Engineer: The target is a bacterial SPOR domain-containing protein, possibly just one domain of it: MIIFMSYDNALAASKQVVGLLRTEGYKIEYLKVEIVKNKNGFFIEASSEMDPLMAGRFRHLLKEYTKTYRKYISI

The starting design is a 90-residue minibinder: MEEEEEEEVIEEIESIIRELIRVIAKVARTEEEAETLRAILIAMLFFDEEEGDEDIRVRIYFTERILDALDEIIALARKLRKLLRELEEQ

Computed backbone of the complex, before any changes:
């Protein structure tokens, strides 16, 4: 589970990954993204009833994003 | 003197809020888009608020228009958050 230290960081990651999905040809309006704050920090949930494969791709790309920016993340 | 400095900060805050309202009105074509942008803004402003036992969830409805405008919204929100914190520190 990827946990961000701030809403700002989680939002920036979400924006970047959704932008990549758009360039890969996905219809991003079918993607449901939620940023959730709990006592541990911020994490991102993604789902899509219309395109579940896009949700899986989102999670993969988010993981790749976090390898680049590890310093804002607690895993 | 401190009152005059506070008035300048408050005026800048009001200016940024007006710009945010203007950008949201320009970008959002549906109420869902407008609500998404407002929710993002509120979430950015209150990063370190700690609320009871329940998780806080912010749903983001990404559309092309929101995605294209998000950098500007984030920049304005960061500036607003900084000014609000400066006002509170006085």
């Amino acid at each position: 589970m990827i946990i961000f230290m701030s809403y700002d960081n989680a939002l920036a990651a979400s924006k970047q990954v959704v932008g990549l999905l758009r360039t890969e040809g996905y219809k991003i309006e079918y993607l449901k993204v939620e940023i959730v704050k709990n006592k541990n920090g911020f994490f991102i949930e993604a789902s899509s009833e219309m395109d579940p494969l896009m949700a899986g791709r989102f999670r993969h790309l988010l993981k790749e994003y976090t390898k680049t920016y590890r310093k804002y993340i607690s895993i | 003197m401190e009152e005059e400095e506070e008035e300048e900060v408050i005026e800048e805050i009001e200016s940024i809020i007006r710009e945010l309202i203007r950008v949201i009105a320009k970008v959002a074509r549906t109420e869902e888009e407008a609500e998404t942008l407002r929710a993002i803004l509120i979430a950015m402003l209150f990063f370190d608020e700690e609320e009871g036992d329940e998780d806080i969830r912010v749903r983001i409805y990404f559309t092309e228009r929101i995605l294209d405008a998000l950098d500007e919204i984030i920049a304005l929100a960061r500036k607003l958050r900084k000014l609000l914190r400066e006002l509170e520190e006085q």

Where do they meet?

Analyst: Every structure and binding outcome here is a computed prediction, with nothing measured experimentally. The binder's first strand pairs with the target strand running from Val33 to Lys37. Its second helix covers target Tyr7, Leu11 and Phe42, while a loop and its third helix follow the target helix from Asp8 to Arg22. The best design at any point serves as the parent for the next variant.

Engineer: Binder Phe62, in that loop, rests against target Ser14, Lys15, Val18 and Val33. What does Phe62Glu do?

Analyst: Predicted affinity is far lower. The glutamate lies against target Glu29 and Leu31 instead, and binder Glu64 loses its salt bridge to target Arg22. A charge probably suits the valine-lined patch poorly.

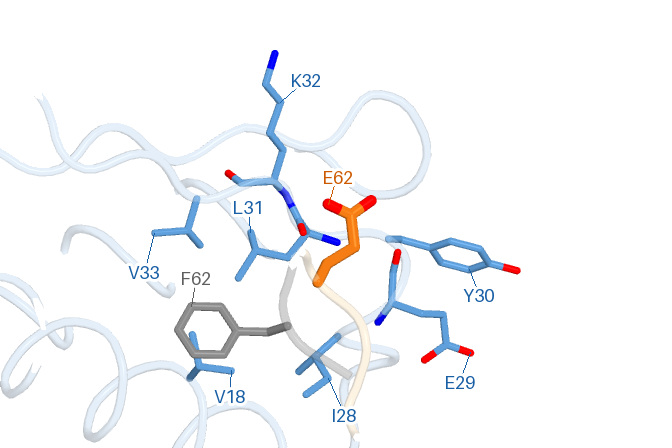
Phe62Glu near target Val18, Glu29, Leu31 and Val33, with the old side chain gray, the new one orange and target residues blue. In every panel, a dashed line is a polar contact in that particular model; the text counts only contacts that most of the models share.

Engineer: What about Arg57Phe, Glu64Tyr and Arg78Tyr together? The originals form salt bridges: strand residue Arg57 with target Glu34 and Glu45, and third-helix Glu64 and Arg78 with target Arg22 and Asp8, respectively.

Analyst: They are predicted to impair binding severely, and the binder can no longer be placed reliably. Lost charge pairing is a plausible cause, but no single swap can be blamed.

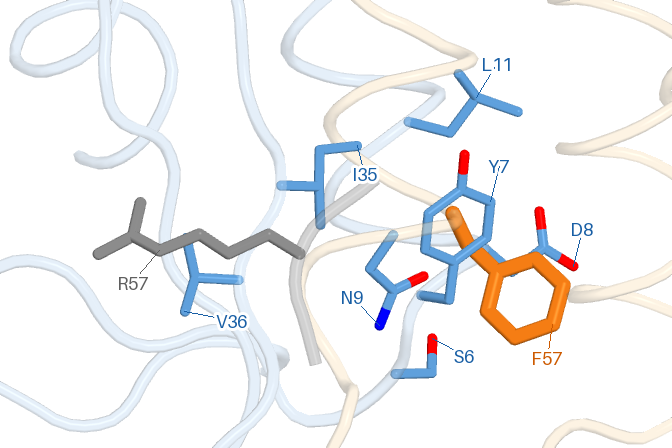
Arg57Phe, with the variant overlaid on the parent's pose and target Tyr7, Ile35 and Val36 drawn.

Engineer: Binder Arg81, in the third helix, also pairs with target Asp8. How does Arg81Tyr fare?

Analyst: Predicted affinity is about the same, so the parent stays. The tyrosine finds no lasting partner, suggesting that this salt bridge is dispensable.

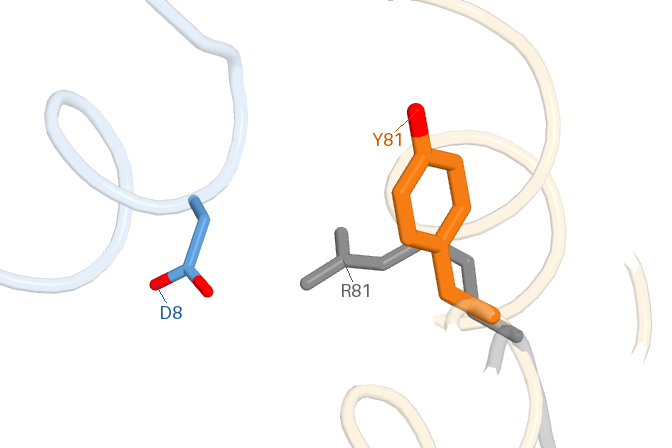
Arg81Tyr beside target Asp8.

Engineer: Strand residue Arg59 touches target Lys32 and Glu34, third-helix Leu70 touches target Lys15, and Arg78 has its bridge to target Asp8. What happens with Arg59Asn, Leu70Asn and Arg78Phe?

Analyst: The modelled interaction gets much weaker. Each new residue keeps the same neighbours, but the salt bridge from position 78 disappears. That loss, or poorer nonpolar packing at 70, could be responsible; this variant cannot separate the swaps.

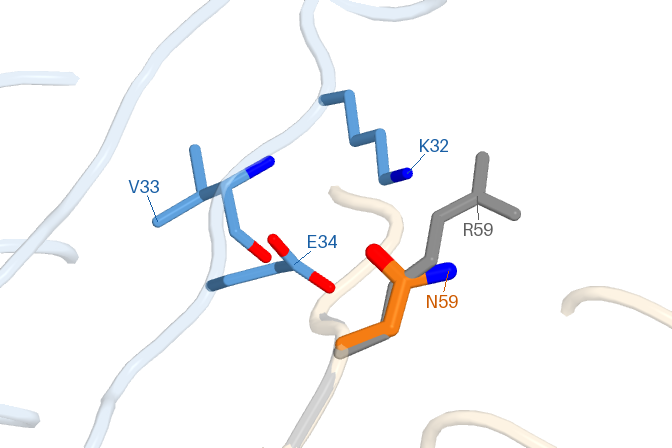
Arg59Asn opposite target Lys32, Val33 and Glu34.

Engineer: In the binder strand, Ile56 hydrogen-bonds to target Lys37, backbone to backbone. And Ile56Gly?

Analyst: It is expected to make little difference and is not kept. Glycine preserves the bond, which needs no side-chain atoms.

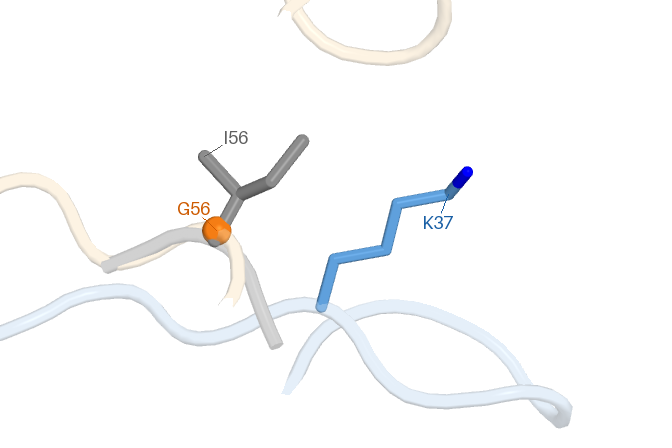
Ile56Gly next to target Lys37.

Engineer: Ile40Leu changes a second-helix residue that touches target Leu11. What follows?

Analyst: Predicted binding is essentially unchanged, and the parent stands. Leucine meets target Tyr7 instead, while binder Phe47 leaves target Phe42, apparently rearranging the packing without net benefit.

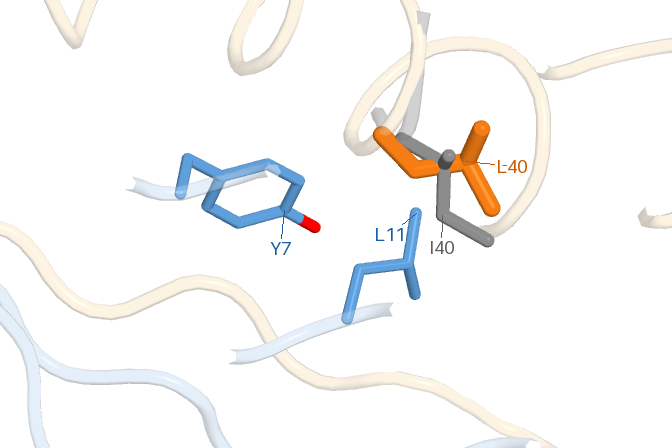
Ile40Leu with target Tyr7 and Leu11.

Engineer: In the same helix, Phe47 leans on target Phe42. What about Phe47Leu?

Analyst: That swap is predicted to improve binding, and the variant becomes the parent. Leucine touches target Tyr7 and Lys37 as well as Phe42, which binder Asp48 now also reaches. The smaller nonpolar side chain may fit more easily between the target's rings.

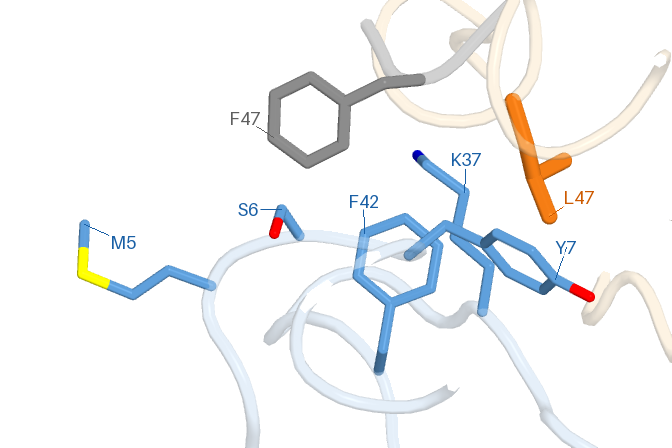
Phe47Leu among target Tyr7, Lys37 and Phe42.

Engineer: Binder strand residue Val58 contacts target Tyr7 and shares a backbone hydrogen bond with target Ile35. What does Val58Ser give?

Analyst: Much lower predicted affinity, with no dependable bound arrangement. Serine offers less nonpolar surface and favors strands less than valine, which may matter in this parent's setting.

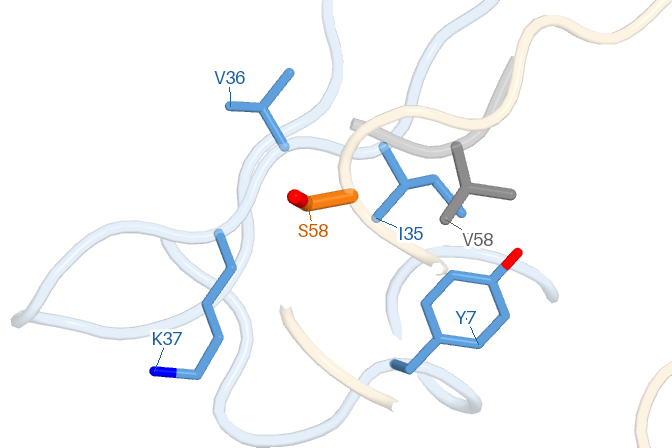
Val58Ser near target Tyr7 and Ile35.

Engineer: Met44, in the binder's second helix, covers target Tyr7, Asp8 and Leu11. How about Met44Ile?

Analyst: The modelled interaction holds roughly steady, and methionine stays. Isoleucine retains Tyr7 and Asp8 but misses Leu11, so that reach seems unnecessary here.

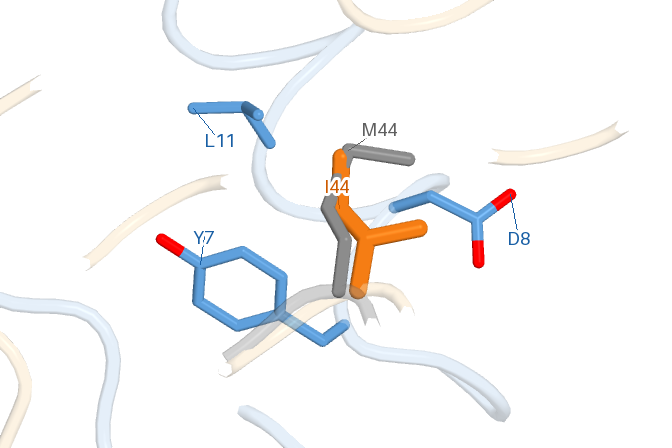
Met44Ile against target Tyr7, Asp8 and Leu11.

Engineer: Besides pairing with target Glu34 and Glu45, binder Arg57 lies on target Val36. What does Arg57His change?

Analyst: Little in predicted affinity, so it is not adopted. Histidine still touches Val36 and hydrogen-bonds to Glu34, which may make up for the salt bridges.

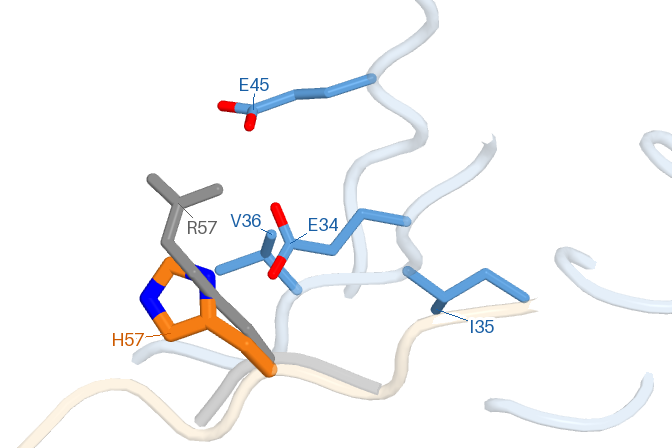
Arg57His with target Glu34, Val36 and Glu45.

Engineer: Back at binder Phe62, on the patch around target Val18 and Val33, what about Phe62Ser?

Analyst: It is expected to hurt greatly. Serine only grazes target Glu29, although binder Tyr61 moves onto Val18. Since both charged and neutral polar replacements fare badly, losing the large hydrophobic ring is the likely common cause.

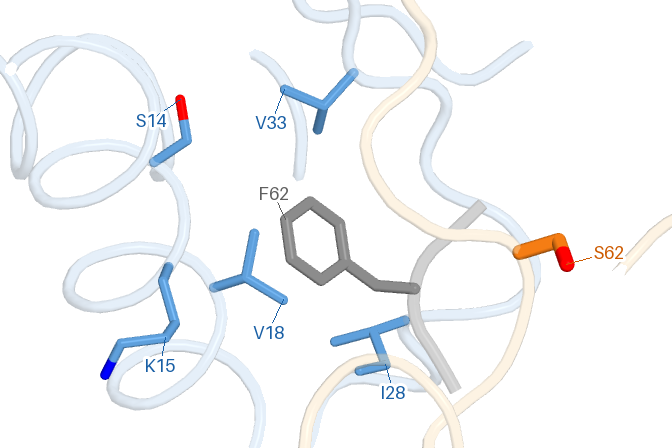
Phe62Ser by target Ser14, Lys15, Val18 and Val33.

Engineer: Ile74, in the binder's third helix, touches target Leu11. How does Ile74Met do?

Analyst: The modelled interaction gets stronger, making this the new parent. Methionine spans target Leu11 and Ala12, though binder Ile40 loses touch with Leu11. A longer, flexible chain probably follows this helix surface better.

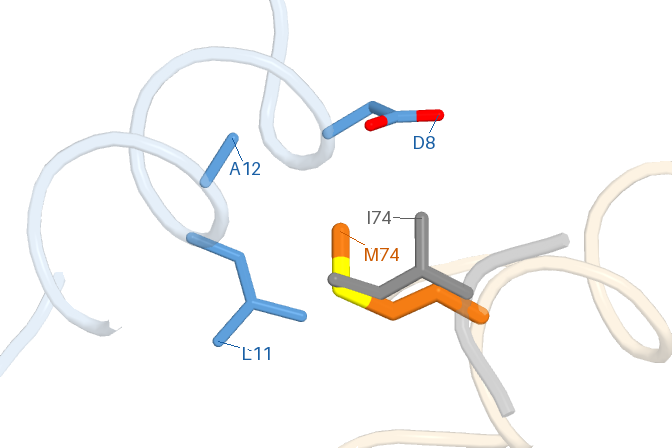
Ile74Met alongside target Asp8, Leu11 and Ala12.

Engineer: And Ile56Thr, at the strand position whose backbone bonds to target Lys37?

Analyst: Predicted affinity falls sharply, and the binder's placement becomes uncertain. Glycine is tolerated here in an earlier parent, so lost bulk is an unconvincing reason. The contacts leave this unexplained.

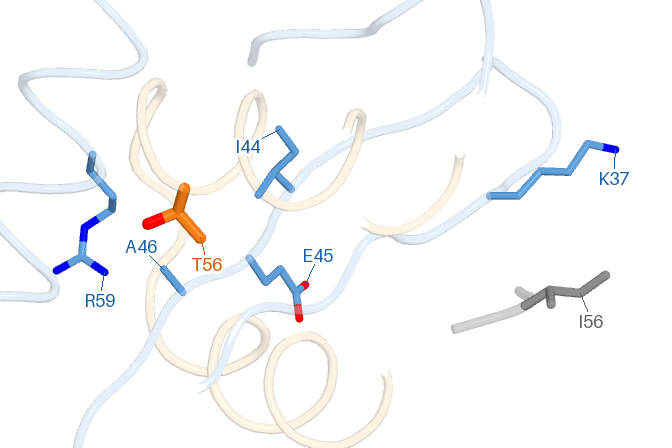
Ile56Thr, with the variant superimposed on the parent's pose and target Lys37, Ile44, Glu45 and Ala46 drawn.

Engineer: Consider Asp48Tyr, Leu67Tyr and Asp71Glu. Second-helix Asp48 touches target Ser6 and Phe42 and hydrogen-bonds to the Tyr7 backbone. In the third helix, Leu67 meets target Lys15, Val18, Arg22 and Ile28, and Asp71 forms a salt bridge with that lysine.

Analyst: Together they are predicted to impair binding. Tyr67 adds target Gly19 to its neighbours, but Tyr48 merely brushes Ser6, and Glu71 scarcely reaches Lys15. Losing the short aspartates' polar bonds may outweigh the added packing, though no swap is isolated.

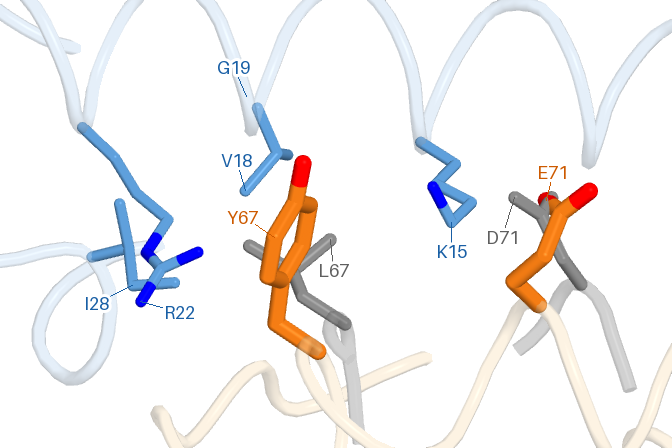
Leu67Tyr and Asp71Glu facing target Lys15, Val18, Gly19 and Arg22.

Engineer: What about Val58Ser, Arg59Pro and Glu64Pro combined? In this parent, Val58 contacts target Tyr7 and Ile35, Arg59 touches target Lys32 and pairs with Glu34, and binder Glu64 pairs with target Arg22.

Analyst: Predicted affinity is higher, and all three carry forward. Ser58 keeps the backbone bond to Ile35, Pro59 only skims the target strand, and Pro64 settles against target Ile28 and Glu29. Binder Tyr61 also gains target Lys32. Because Val58Ser alone is expected to hurt badly in an earlier parent, context seems decisive. The prolines may steady the local backbone and the start of the third helix, but their separate contributions are unknown.

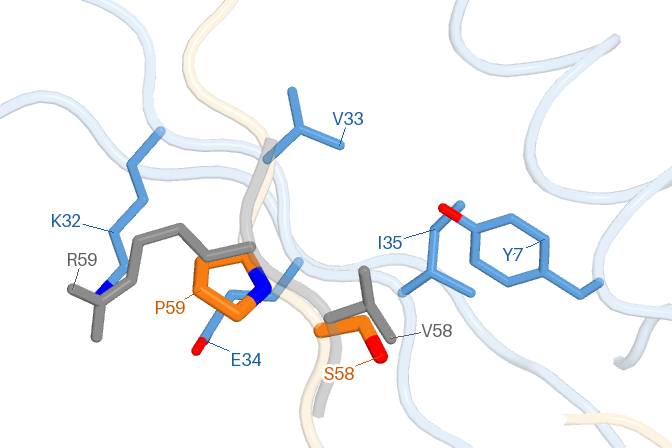
Val58Ser and Arg59Pro with target Tyr7 and Lys32 through Ile35.

Engineer: Binder loop residue Thr63 lightly touches target Ile28 and Glu29. What does Thr63Lys do?

Analyst: The modelled interaction gets weaker, so threonine remains. Lysine makes no consistent contact despite the nearby glutamate, and binder Pro64 loses target Glu29. The swap may disturb the turn into the helix.

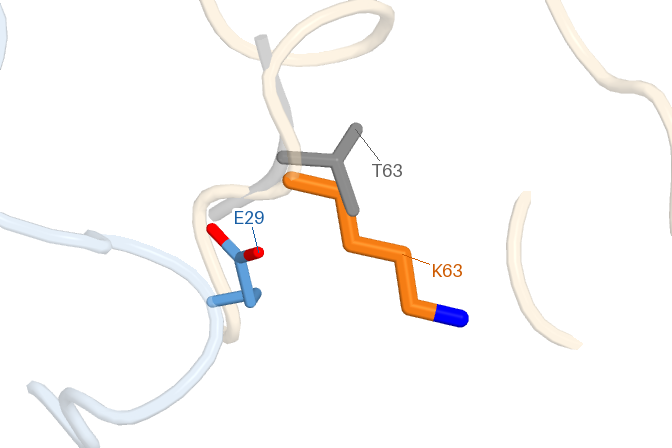
Thr63Lys near target Glu29.

Engineer: Which design comes out best overall?

Analyst: The one carrying Phe47Leu, Val58Ser, Arg59Pro, Glu64Pro and Ile74Met. Its predicted binding is far better than the starting design's, and its interface is modelled with confidence: MEEEEEEEVIEEIESIIRELIRVIAKVARTEEEAETLRAILIAMLFLDEEEGDEDIRSPIYFTPRILDALDEIMALARKLRKLLRELEEQ

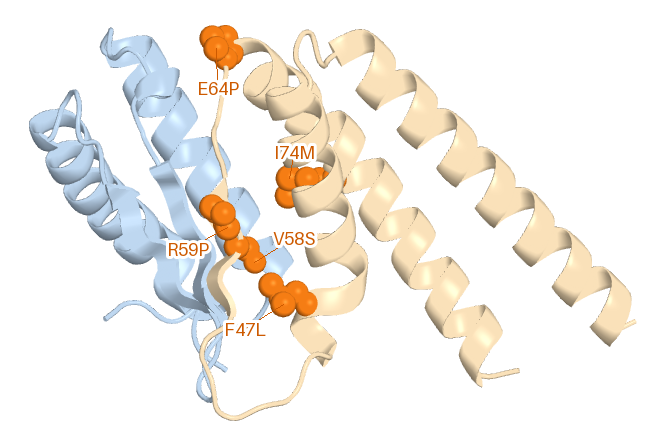
The whole final complex, with the target pale blue, the binder pale orange and side chains that differ from the start as orange spheres.

Engineer: So what does this target want from a binder?

Analyst: The predictions favor a paired strand supported by hydrophobic packing. Binder positions 56, 58 and 60 supply backbone bonds to target Lys37, Ile35 and Val33. The clearest side-chain preference is phenylalanine at 62, over target Val18 and Val33. Leucine suits 47, between target Tyr7 and Phe42, and methionine suits 74, across target Leu11 and Ala12. Serine at 58 is favored only in the variant that also has prolines at 59 and 64.

Around that core, the best model keeps binder Asp48 bonded to the target backbone, and binder Asp68, Asp71 and Arg78 paired with target Arg22, Lys15 and Asp8, though their individual worth is unresolved. Binder positions 40, 44, 57 and 81 each tolerate a swap. The predictions argue against polar replacements at 62, threonine at 56, lysine at 63, and giving up several polar bonds at once for aromatic bulk.